The target is the peptidase S9 prolyl oligopeptidase catalytic domain of a protein from an unclassified bacterium.

Target sequence: MDLSLSVAGAQPAGLRCLHPALVAEGFMDPDRLGFTGYSYGGLMTNVVVSRTERFKAAVSIAGIWNYVSAMGQNNPQLFIDSYDRPWDADLQRMWEHSPASRANRITTPTLIMHGTEDHPVDPRQSIEMFSYLQMNGVPSRLVLYPGEGHGINTPSHMIDYQTRELQWFRHYVLGDEEAEGAEPPVPVE

The starting design is a 65-residue minibinder: SDDDYKNIILILKADEYGELFFRVTTKKGIWEQKIDPKEVEHYIEYINDKGEARILPVELDVSFN

Co-folded model of the target and the binder:
């Protein structure tokens, strides 16, 4: 598996020429764009924010952040197949392919969510990402769901993370200042 | 209705397999469509400086070797 990812973002052509009637009808501002992903899509989210400022907000769920630390945490075979064993590997290349290596480039407000019992992807990947974003003053939040594995599947936790995702996008994509953290988690029986 | 579309949020979503979806979130609901990374179907229509309707492409190049 090739763990390298790239993002090809185009400047929105013609945004400068949007017709007022289409804008008034809620026809889109293409700058109102977010990115979200889970598991491999969480890694893709981490890569995306590390390589482009195209998105106004991001939500990363259970994603790998740093290949060098992840290799020793939970699934070394995944990285051995691409990079060889640690003592034979080109660790600089592993680092350069990791979104963590470009953390100083990230400006996108990012919500980071993870289950505390995730064995395929250690929650320390999300904790490390959060720490890096906080070091650089990036608007960010970490939410850990007790007892959840690689998926957030308990009904009350599902409602919570979906609510937080929506609030995050409303706040940073639409500029809705009352959305961020305004709604408490919805209890589930 | 036309007021509902003023709060549209566009989201590119990647699932656990790296499959890409285009999500449109409105006050009326959420709609998702799976997309080919090379050919992104837009839910944004705009009028260029010549008065012509165009669709804004969103390109995301993702490789999985």
């Amino acid at each position: 598996m090739d763990l390298s990812l790239s993002v090809a973002g185009a400047q929105p052509a013609g945004l400068r020429c949007l017709h007022p009637a289409l804008v008034a009808e809620g026809f889109m501002d293409p700058d109102r764009l977010g990115f979200t992903g889970y598991s491999y899509g969480g890694l893709m989210t981490n890569v995306v924010v590390s390589r482009t400022e195209r998105f106004k907000a991001a939500v990363s769920i259970a994603g790998i952040w740093n290949y060098v630390s992840a290799m020793g945490q939970n699934n070394p075979q995944l990285f051995i197949d691409s990079y060889d064993r640690p003592w034979d590997a080109d660790l600089q290349r592993m680092w350069e392919h990791s979104p963590a290596s470009r953390a100083n480039r990230i400006t996108t407000p990012t919500l980071i969510m993870h289950g505390t019992e995730d064995h395929p992807v250690d929650p320390r990947q999300s904790i490390e990402m959060f720490s890096y974003l906080q070091m650089n003053g990036v608007p960010s939040r970490l939410v850990l769901y007790p007892g959840e594995g690689h998926g957030i599947n308990t009904p009350s936790h599902m409602i919570d993370y979906q609510t937080r995702e929506l609030q995050w996008f409303r706040h940073y994509v639409l500029g809705d200042e009352e959305a961020e953290g305004a709604e408490p988690p919805v209890p589930v029986e | 209705s036309d007021d509902d579309y003023k709060n549209i949020i566009l989201i590119l979503k990647a699932d656990e397999y790296g499959e890409l979806f285009f999500r449109v979130t409105t006050k009326k609901g959420i709609w998702e469509q799976k997309i080919d990374p090379k050919e992104v179907e837009h839910y944004i229509e705009y009028i260029n400086d010549k008065g012509e309707a165009r669709i804004l492409p969103v390109e995301l190049d993702v490789s999985f070797n």

The site centers on a target strand running from Gly34 to Tyr38, which pairs with the binder's first strand. Around it lie helical target residues, including Gly41, Met44, Glu165 and Phe169, and loop residues such as Phe27, Met28 and Arg32.

Every structure and outcome here comes from computation, with nothing measured in a laboratory. Each mutant carries one or more swaps in the binder and is compared with the parent, the best design up to that point.

## Mutant 1: Leu10→Ala

Problem. Leu10, in the binder's first strand, makes a backbone hydrogen bond with target Gly34. What does trimming it to alanine do?

Solution. Predicted binding is about the same, and the parent stays. Ala10 keeps the bond and meets target Met28 in a shifted pose. A backbone bond needs no long side chain, which may explain the tolerance.

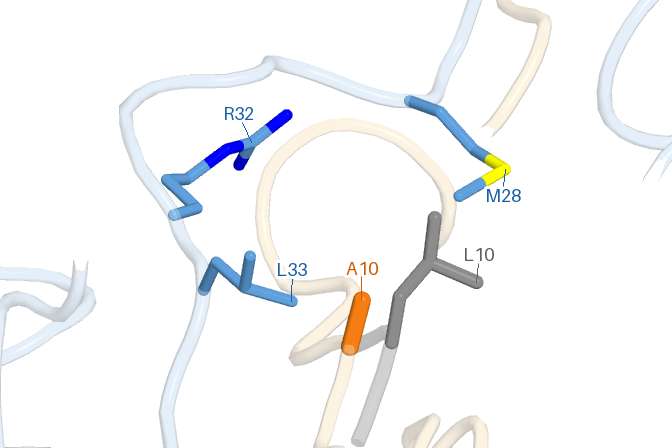
Leu10→Ala near target Met28, Arg32 and Leu33, with the old side chain gray, the new one orange and target residues blue. Dashes in these pictures mark polar contacts in a single prediction; the text goes by what most predictions agree on, which may be fewer bonds.

## Mutant 2: Asn65→Glu

Problem. Asn65, the binder's last residue, only grazes target Asp2. How does a negative side chain fare here?

Solution. The swap is computed to be neutral and is not kept. The pose moves, and Glu65 just brushes target Ser4. So loose a contact probably contributes little with either residue.

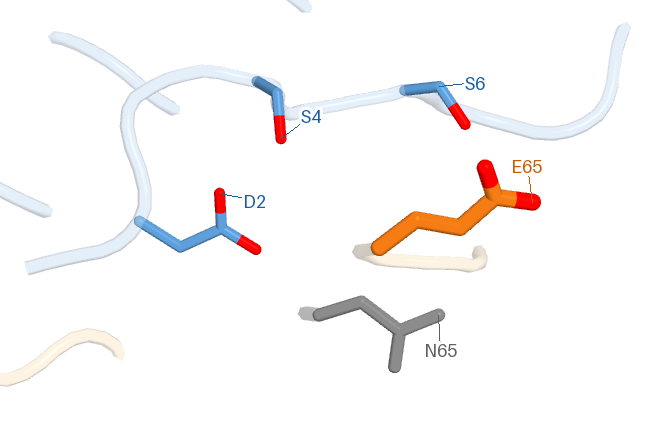
Asn65→Glu near target Asp2, Ser4 and Ser6, with the old binder laid onto the new pose.

## Mutant 3: Ala14→Gln

Problem. Binder Ala14, in the first strand, nestles against target Phe35, Gly41 and Met44, while its backbone hydrogen-bonds to target Thr36 and Tyr38. What follows from glutamine here?

Solution. Glutamine is predicted to diminish binding, so alanine remains. The mutant cannot be placed reliably on the target. A longer, polar side chain probably does not fit the space that alanine's methyl group fills.

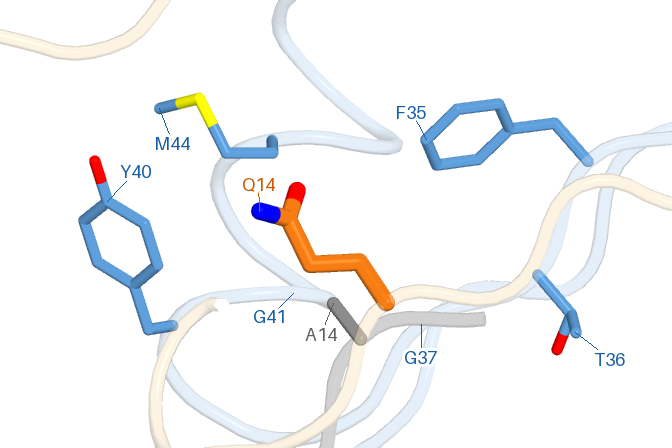
Ala14→Gln among target Phe35, Thr36, Gly41 and Met44.

## Mutant 4: Ala14→Glu/Ile47→Asn

Problem. Glutamate replaces the same enclosed alanine, and asparagine replaces Ile47, which lightly touches target Leu18 and Leu22 from the binder's fourth strand. How does the pair compare with the parent?

Solution. This mutant is a poorer predicted binder and is dropped. Its pose is uncertain. Burying a charge at position 14 could be costly, but so could losing a hydrophobic strand residue, and the two effects cannot be separated.

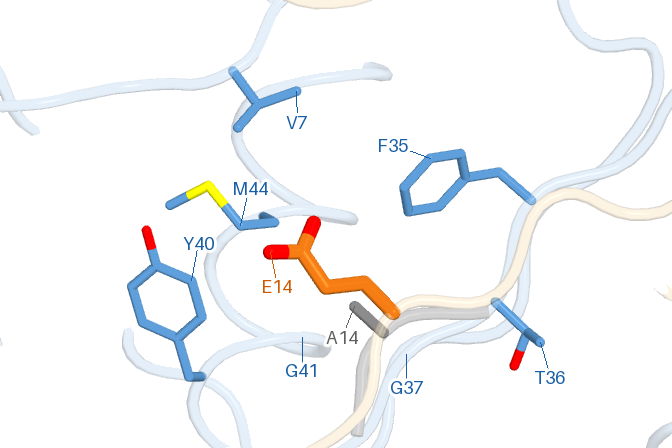
Ala14→Glu among target Phe35, Thr36, Gly41 and Met44.

## Mutant 5: Ala14→Pro/Asp15→Asn

Problem. Binder Ala14 bonds through its backbone to target Thr36 and Tyr38, and its neighbor Asp15 does the same with target Gly41. What happens when both change?

Solution. The pair is computed to be highly unfavorable and is discarded. No trustworthy pose emerges. Proline lacks an amide hydrogen and could disrupt the strand pairing, although Asn15 may share the responsibility.

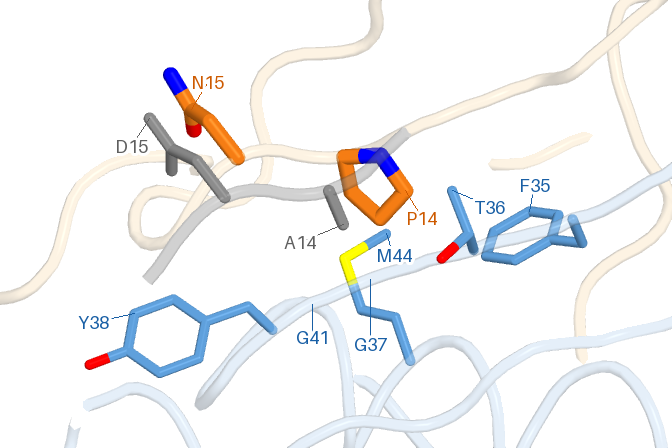
Ala14→Pro/Asp15→Asn beside target Phe35, Thr36, Tyr38 and Gly41.

## Mutant 6: Ala14→His

Problem. What if an imidazole ring replaces the binder methyl group that faces target Phe35, Gly41 and Met44?

Solution. Histidine is expected to hurt badly, and the parent stands. The binder again has no dependable placement. Taken with the glutamine result, this suggests a space too tight for large side chains.

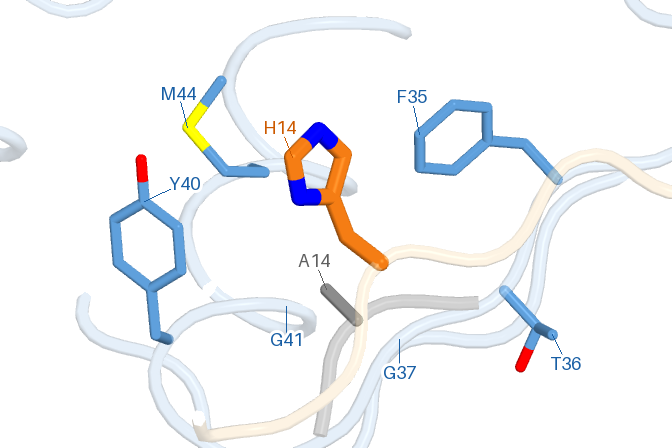
Ala14→His among target Phe35, Thr36, Gly41 and Met44.

## Mutant 7: Tyr5→Ile

Problem. Tyr5, in the binder's first helix, skims target Glu25, Gly26 and Met28. Does a branched aliphatic residue change matters?

Solution. The mutant ties with the parent in silico and is not adopted. Ile5 rests against target Glu25 and Phe27 and makes a backbone hydrogen bond to target Arg32. The shifted pose also separates binder Leu60 from target Phe35 and binder Val62 from target Met44, so gains and losses may cancel.

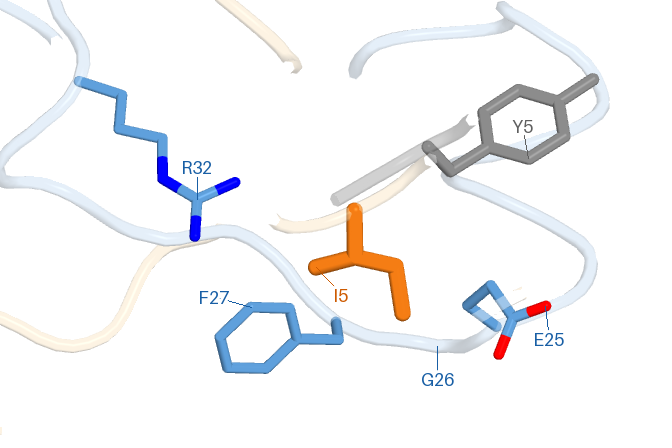
Tyr5→Ile near target Glu25, Gly26, Phe27 and Arg32.

## Mutant 8: Asp15→Arg/Asp49→Gln

Problem. Binder Asp15 shares a backbone hydrogen bond with target Gly41, while Asp49 sits in a loop without lasting target contact. What comes of replacing both acids?

Solution. Together the swaps are predicted to diminish binding, and neither is kept. The complex is too uncertain to read contacts from. A long, positive arginine might unsettle the end of the paired strand, but neither swap is tested alone.

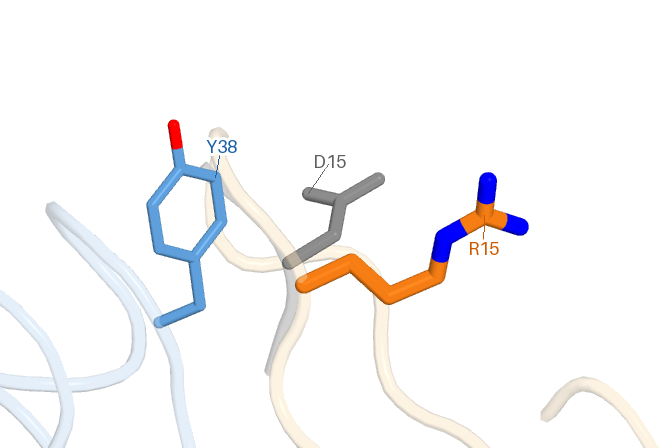
Asp15→Arg beside target Tyr38.

## Mutant 9: Glu16→Asp

Problem. Glu16, in the loop after the binder's first strand, lies against target Tyr38 and forms a backbone hydrogen bond with it. Does shortening it by one methylene matter?

Solution. Aspartate underperforms in silico, so glutamate stays. No convincing pose is found. Since the charge is unchanged, the likely cause is shorter reach toward the tyrosine or a different backbone preference.

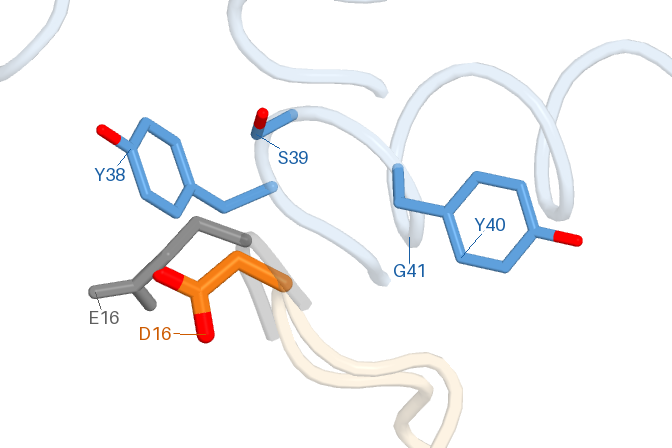
Glu16→Asp near target Tyr38, Ser39, Tyr40 and Gly41.

## Mutant 10: Asn65→Gln

Problem. The binder's terminal Asn65 makes only glancing contact with target Asp2. What does a longer amide do?

Solution. It is expected neither to help nor to hurt, and the parent is retained. The pose shifts, and Gln65 finds no steady partner. As with glutamate, this side chain seems to matter little.

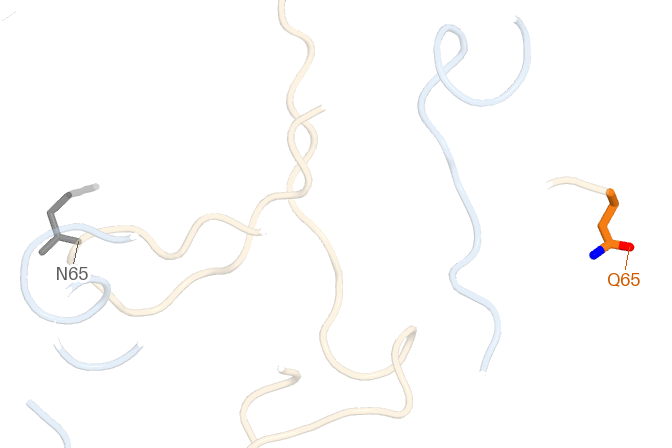
Asn65→Gln, with the old binder laid onto the new pose and no target residue close enough to draw.

## Mutant 11: Gly18→Pro

Problem. Gly18, in the binder's second strand, is in faint contact with target Tyr40 and Met44. What is the effect of proline?

Solution. This is a much poorer predicted binder, and it is set aside. Its position on the target is unresolved. Exchanging the most flexible residue for the most constrained may distort the turn leading out of the first strand.

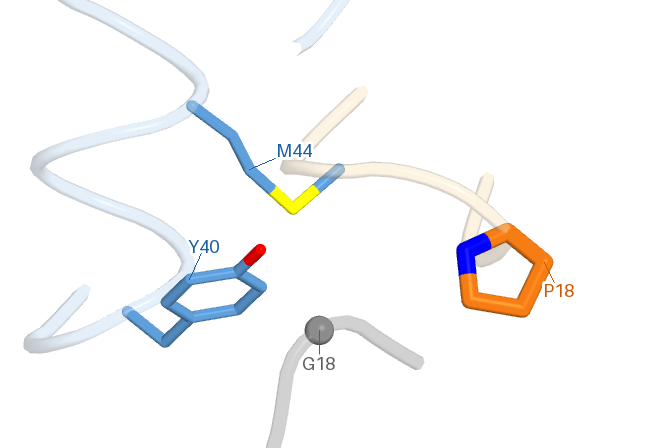
Gly18→Pro near target Tyr40 and Met44, with the mutant laid onto the parent's pose.

## Mutant 12: Ile9→Leu

Problem. Ile9, in the binder's first strand, leans on target Phe169, Arg170, Val173 and Leu174. How does its isomer compare?

Solution. Leucine is predicted to boost binding, and this mutant becomes the parent. Leu9 keeps the three hydrophobic partners and leaves target Arg170. Branching farther from the backbone may suit this helical surface better. The pose shifts and loses the Leu60 and Val62 contacts described for mutant 7, but several neutral mutants lose them too, so that is unlikely to explain the gain.

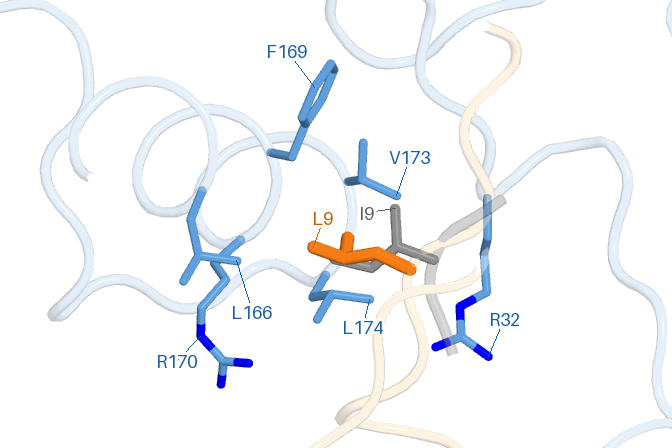
Ile9→Leu against target Phe169, Arg170, Val173 and Leu174.

## Mutant 13: Ala53→Pro/Asp61→Asn

Problem. Ala53, in the binder's fifth strand, has no consistent target contact, and its loop residue Asp61 just reaches target Ser82. What do proline and a neutral amide bring?

Solution. The mutant outperforms the parent in silico, and both swaps are carried forward. Pro53 stays clear of the target, Asn61 brushes target Ser6, Val7 and Ala8, and binder Val24 parts from target His19 as the pose moves. These contacts do not explain the gain, and neither swap can be credited alone.

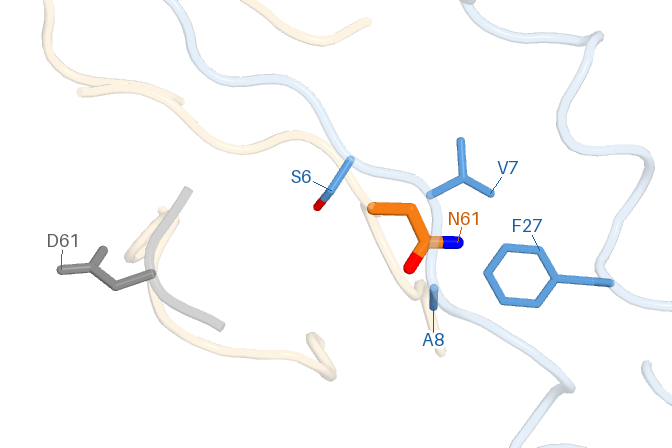
Asp61→Asn near target Ser6, Val7 and Ala8, with the old binder laid onto the new pose.

## Mutant 14: Ile11→Glu

Problem. Ile11, midway along the binder's first strand, contacts target Gly34, Thr36 and Phe169. How does an acid fare there?

Solution. The swap is computed to be unfavorable and is rejected. Glu11 still touches target Phe169 but sits close to target Glu165, and binder Leu9 loses target Leu174 in the altered pose. Repulsion between like charges and weaker hydrophobic packing are plausible causes.

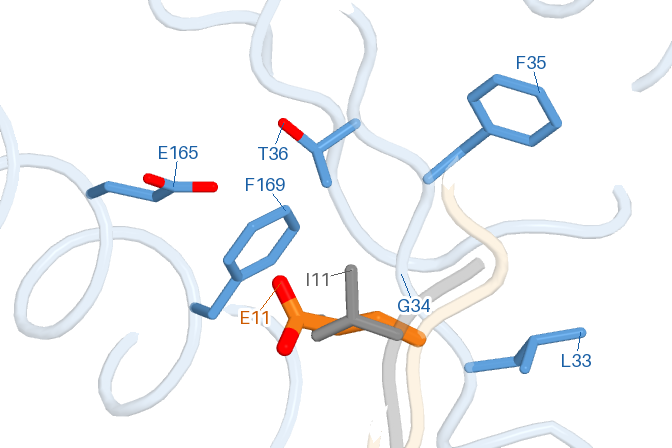
Ile11→Glu near target Gly34, Thr36, Glu165 and Phe169.

## Mutant 15: Asp2→Trp

Problem. Asp2, in the binder's first helix, lies near the like charge of target Glu25. What does a large aromatic residue do in its place?

Solution. Predicted binding hardly moves, so Asp2 stays. Trp2 settles against target Glu25 and Phe27. Some contacts form elsewhere as the pose shifts, while binder Tyr5 loses a backbone bond to target Arg32. Relieving repulsion at this probably exposed edge seems to be worth little.

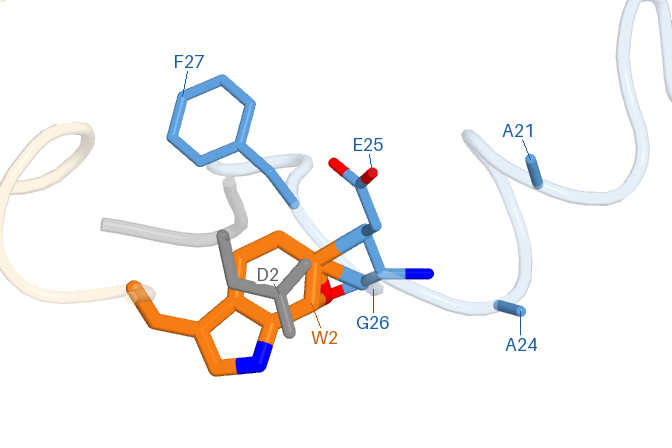
Asp2→Trp near target Ala24, Glu25 and Phe27.

## Mutant 16: Leu12→Ala/Lys13→Ser

Problem. Binder Leu12 contacts target Phe35 and Phe55 and makes backbone bonds with target Gly34 and Thr36. Its neighbor Lys13 lies along that threonine. What results from shortening both?

Solution. The pair is expected to hurt severely and is not kept. Ala12 retains the backbone bonds and target Phe35 but loses target Phe55, while Ser13 scarcely reaches the threonine. Strand pairing apparently needs side-chain packing as well, though each swap's share is unknown.

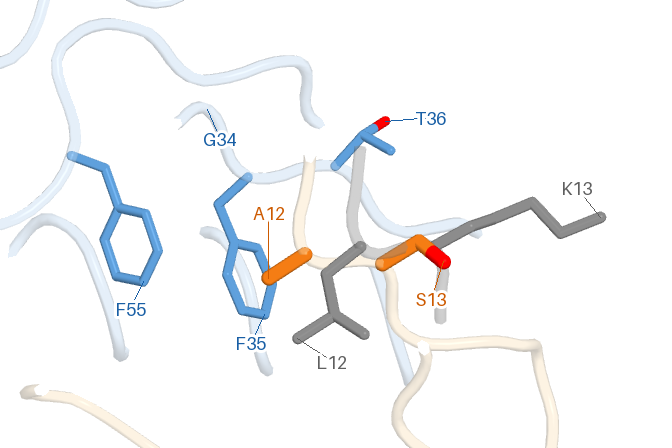
Leu12→Ala/Lys13→Ser beside target Gly34, Phe35, Thr36 and Phe55.

## Mutant 17: Leu10→Trp

Problem. Binder Leu10 still holds its backbone bond to target Gly34. What happens when the side chain grows to tryptophan?

Solution. The mutant underperforms in silico, leaving leucine in place. Trp10 keeps the bond and presses against target Phe27, Met28 and Arg32 in a shifted pose. Since alanine is tolerated in an earlier parent, excess bulk may be the trouble, despite the added contacts.

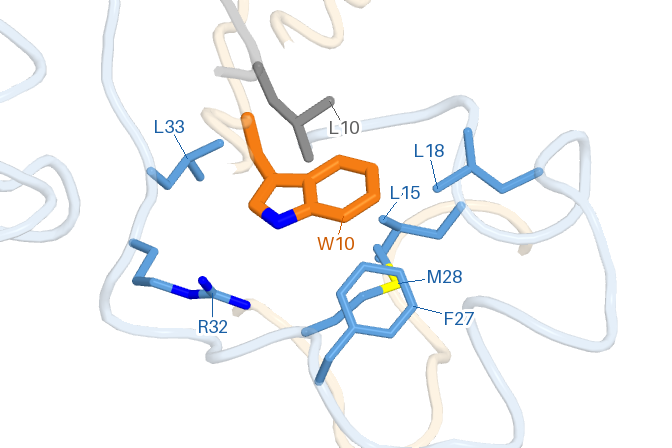
Leu10→Trp near target Phe27, Met28, Arg32 and Leu33.

## Mutant 18: Val40→Thr

Problem. Val40 lies in a binder loop and has no stable contact with the target. Does exchanging a methyl for a hydroxyl register?

Solution. The mutant is a better predicted binder and becomes the parent. Thr40 also stays off the target, and binder Tyr5 loses its backbone bond to target Arg32 as the pose shifts. The contacts offer no explanation, so any benefit is presumably indirect.

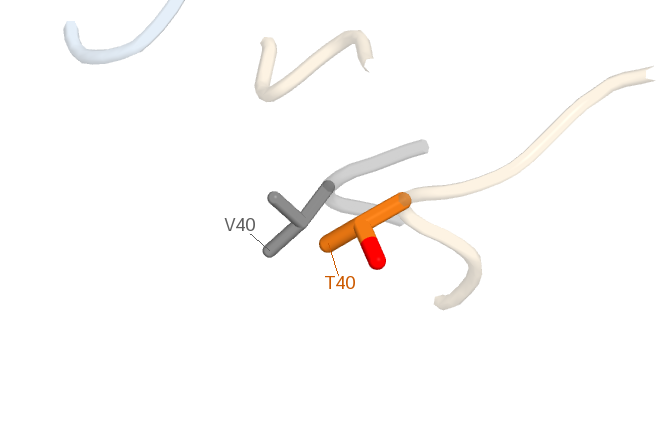
Val40→Thr, with no target residue close enough to draw.

## What this target wants

The best design overall carries Ile9→Leu/Val40→Thr/Ala53→Pro/Asp61→Asn. It is a far better predicted binder than the starting design, and its interface is modelled with confidence.

Final sequence: SDDDYKNILLILKADEYGELFFRVTTKKGIWEQKIDPKETEHYIEYINDKGEPRILPVELNVSFN

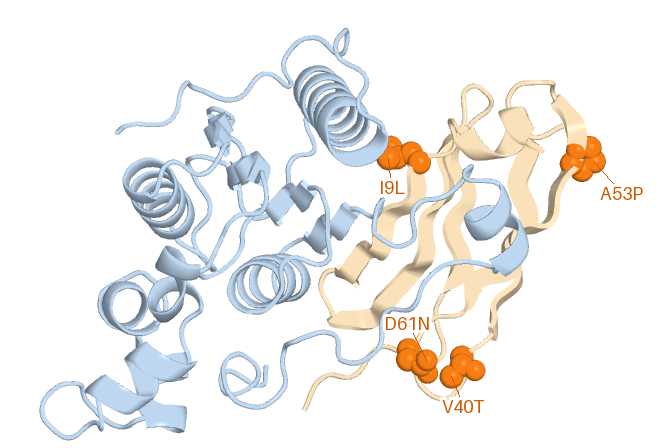
The final complex, with the target pale blue, the binder pale orange and side chains that differ from the start shown as orange spheres.

The predictions favor an interface carried by binder residues 9 to 16, with backbone bonds to target Gly34, Thr36 and Gly41 and to Tyr38 beside them. Position 9 does better with leucine than isoleucine against target Phe169, Val173 and Leu174. Position 11 suits a hydrophobic residue, and Leu12 and Lys13 are best kept together to cover target Phe35, Phe55 and Thr36. Position 14 favors tiny alanine, position 16 glutamate over aspartate, and position 18 glycine over proline.

Around this core, binder Arg23 forms a salt bridge with target Glu165, the first helix covers target Phe27, and the tail lies along the target's N-terminal loop. Binder positions 2, 5 and 65 tolerate the swaps tried, without gain. The predictions also favor Thr40 and the Pro53/Asn61 pair, for unclear reasons. They argue against bulk at positions 10 and 14, an acid at position 11 beside target Glu165, and proline in or just after the paired strand.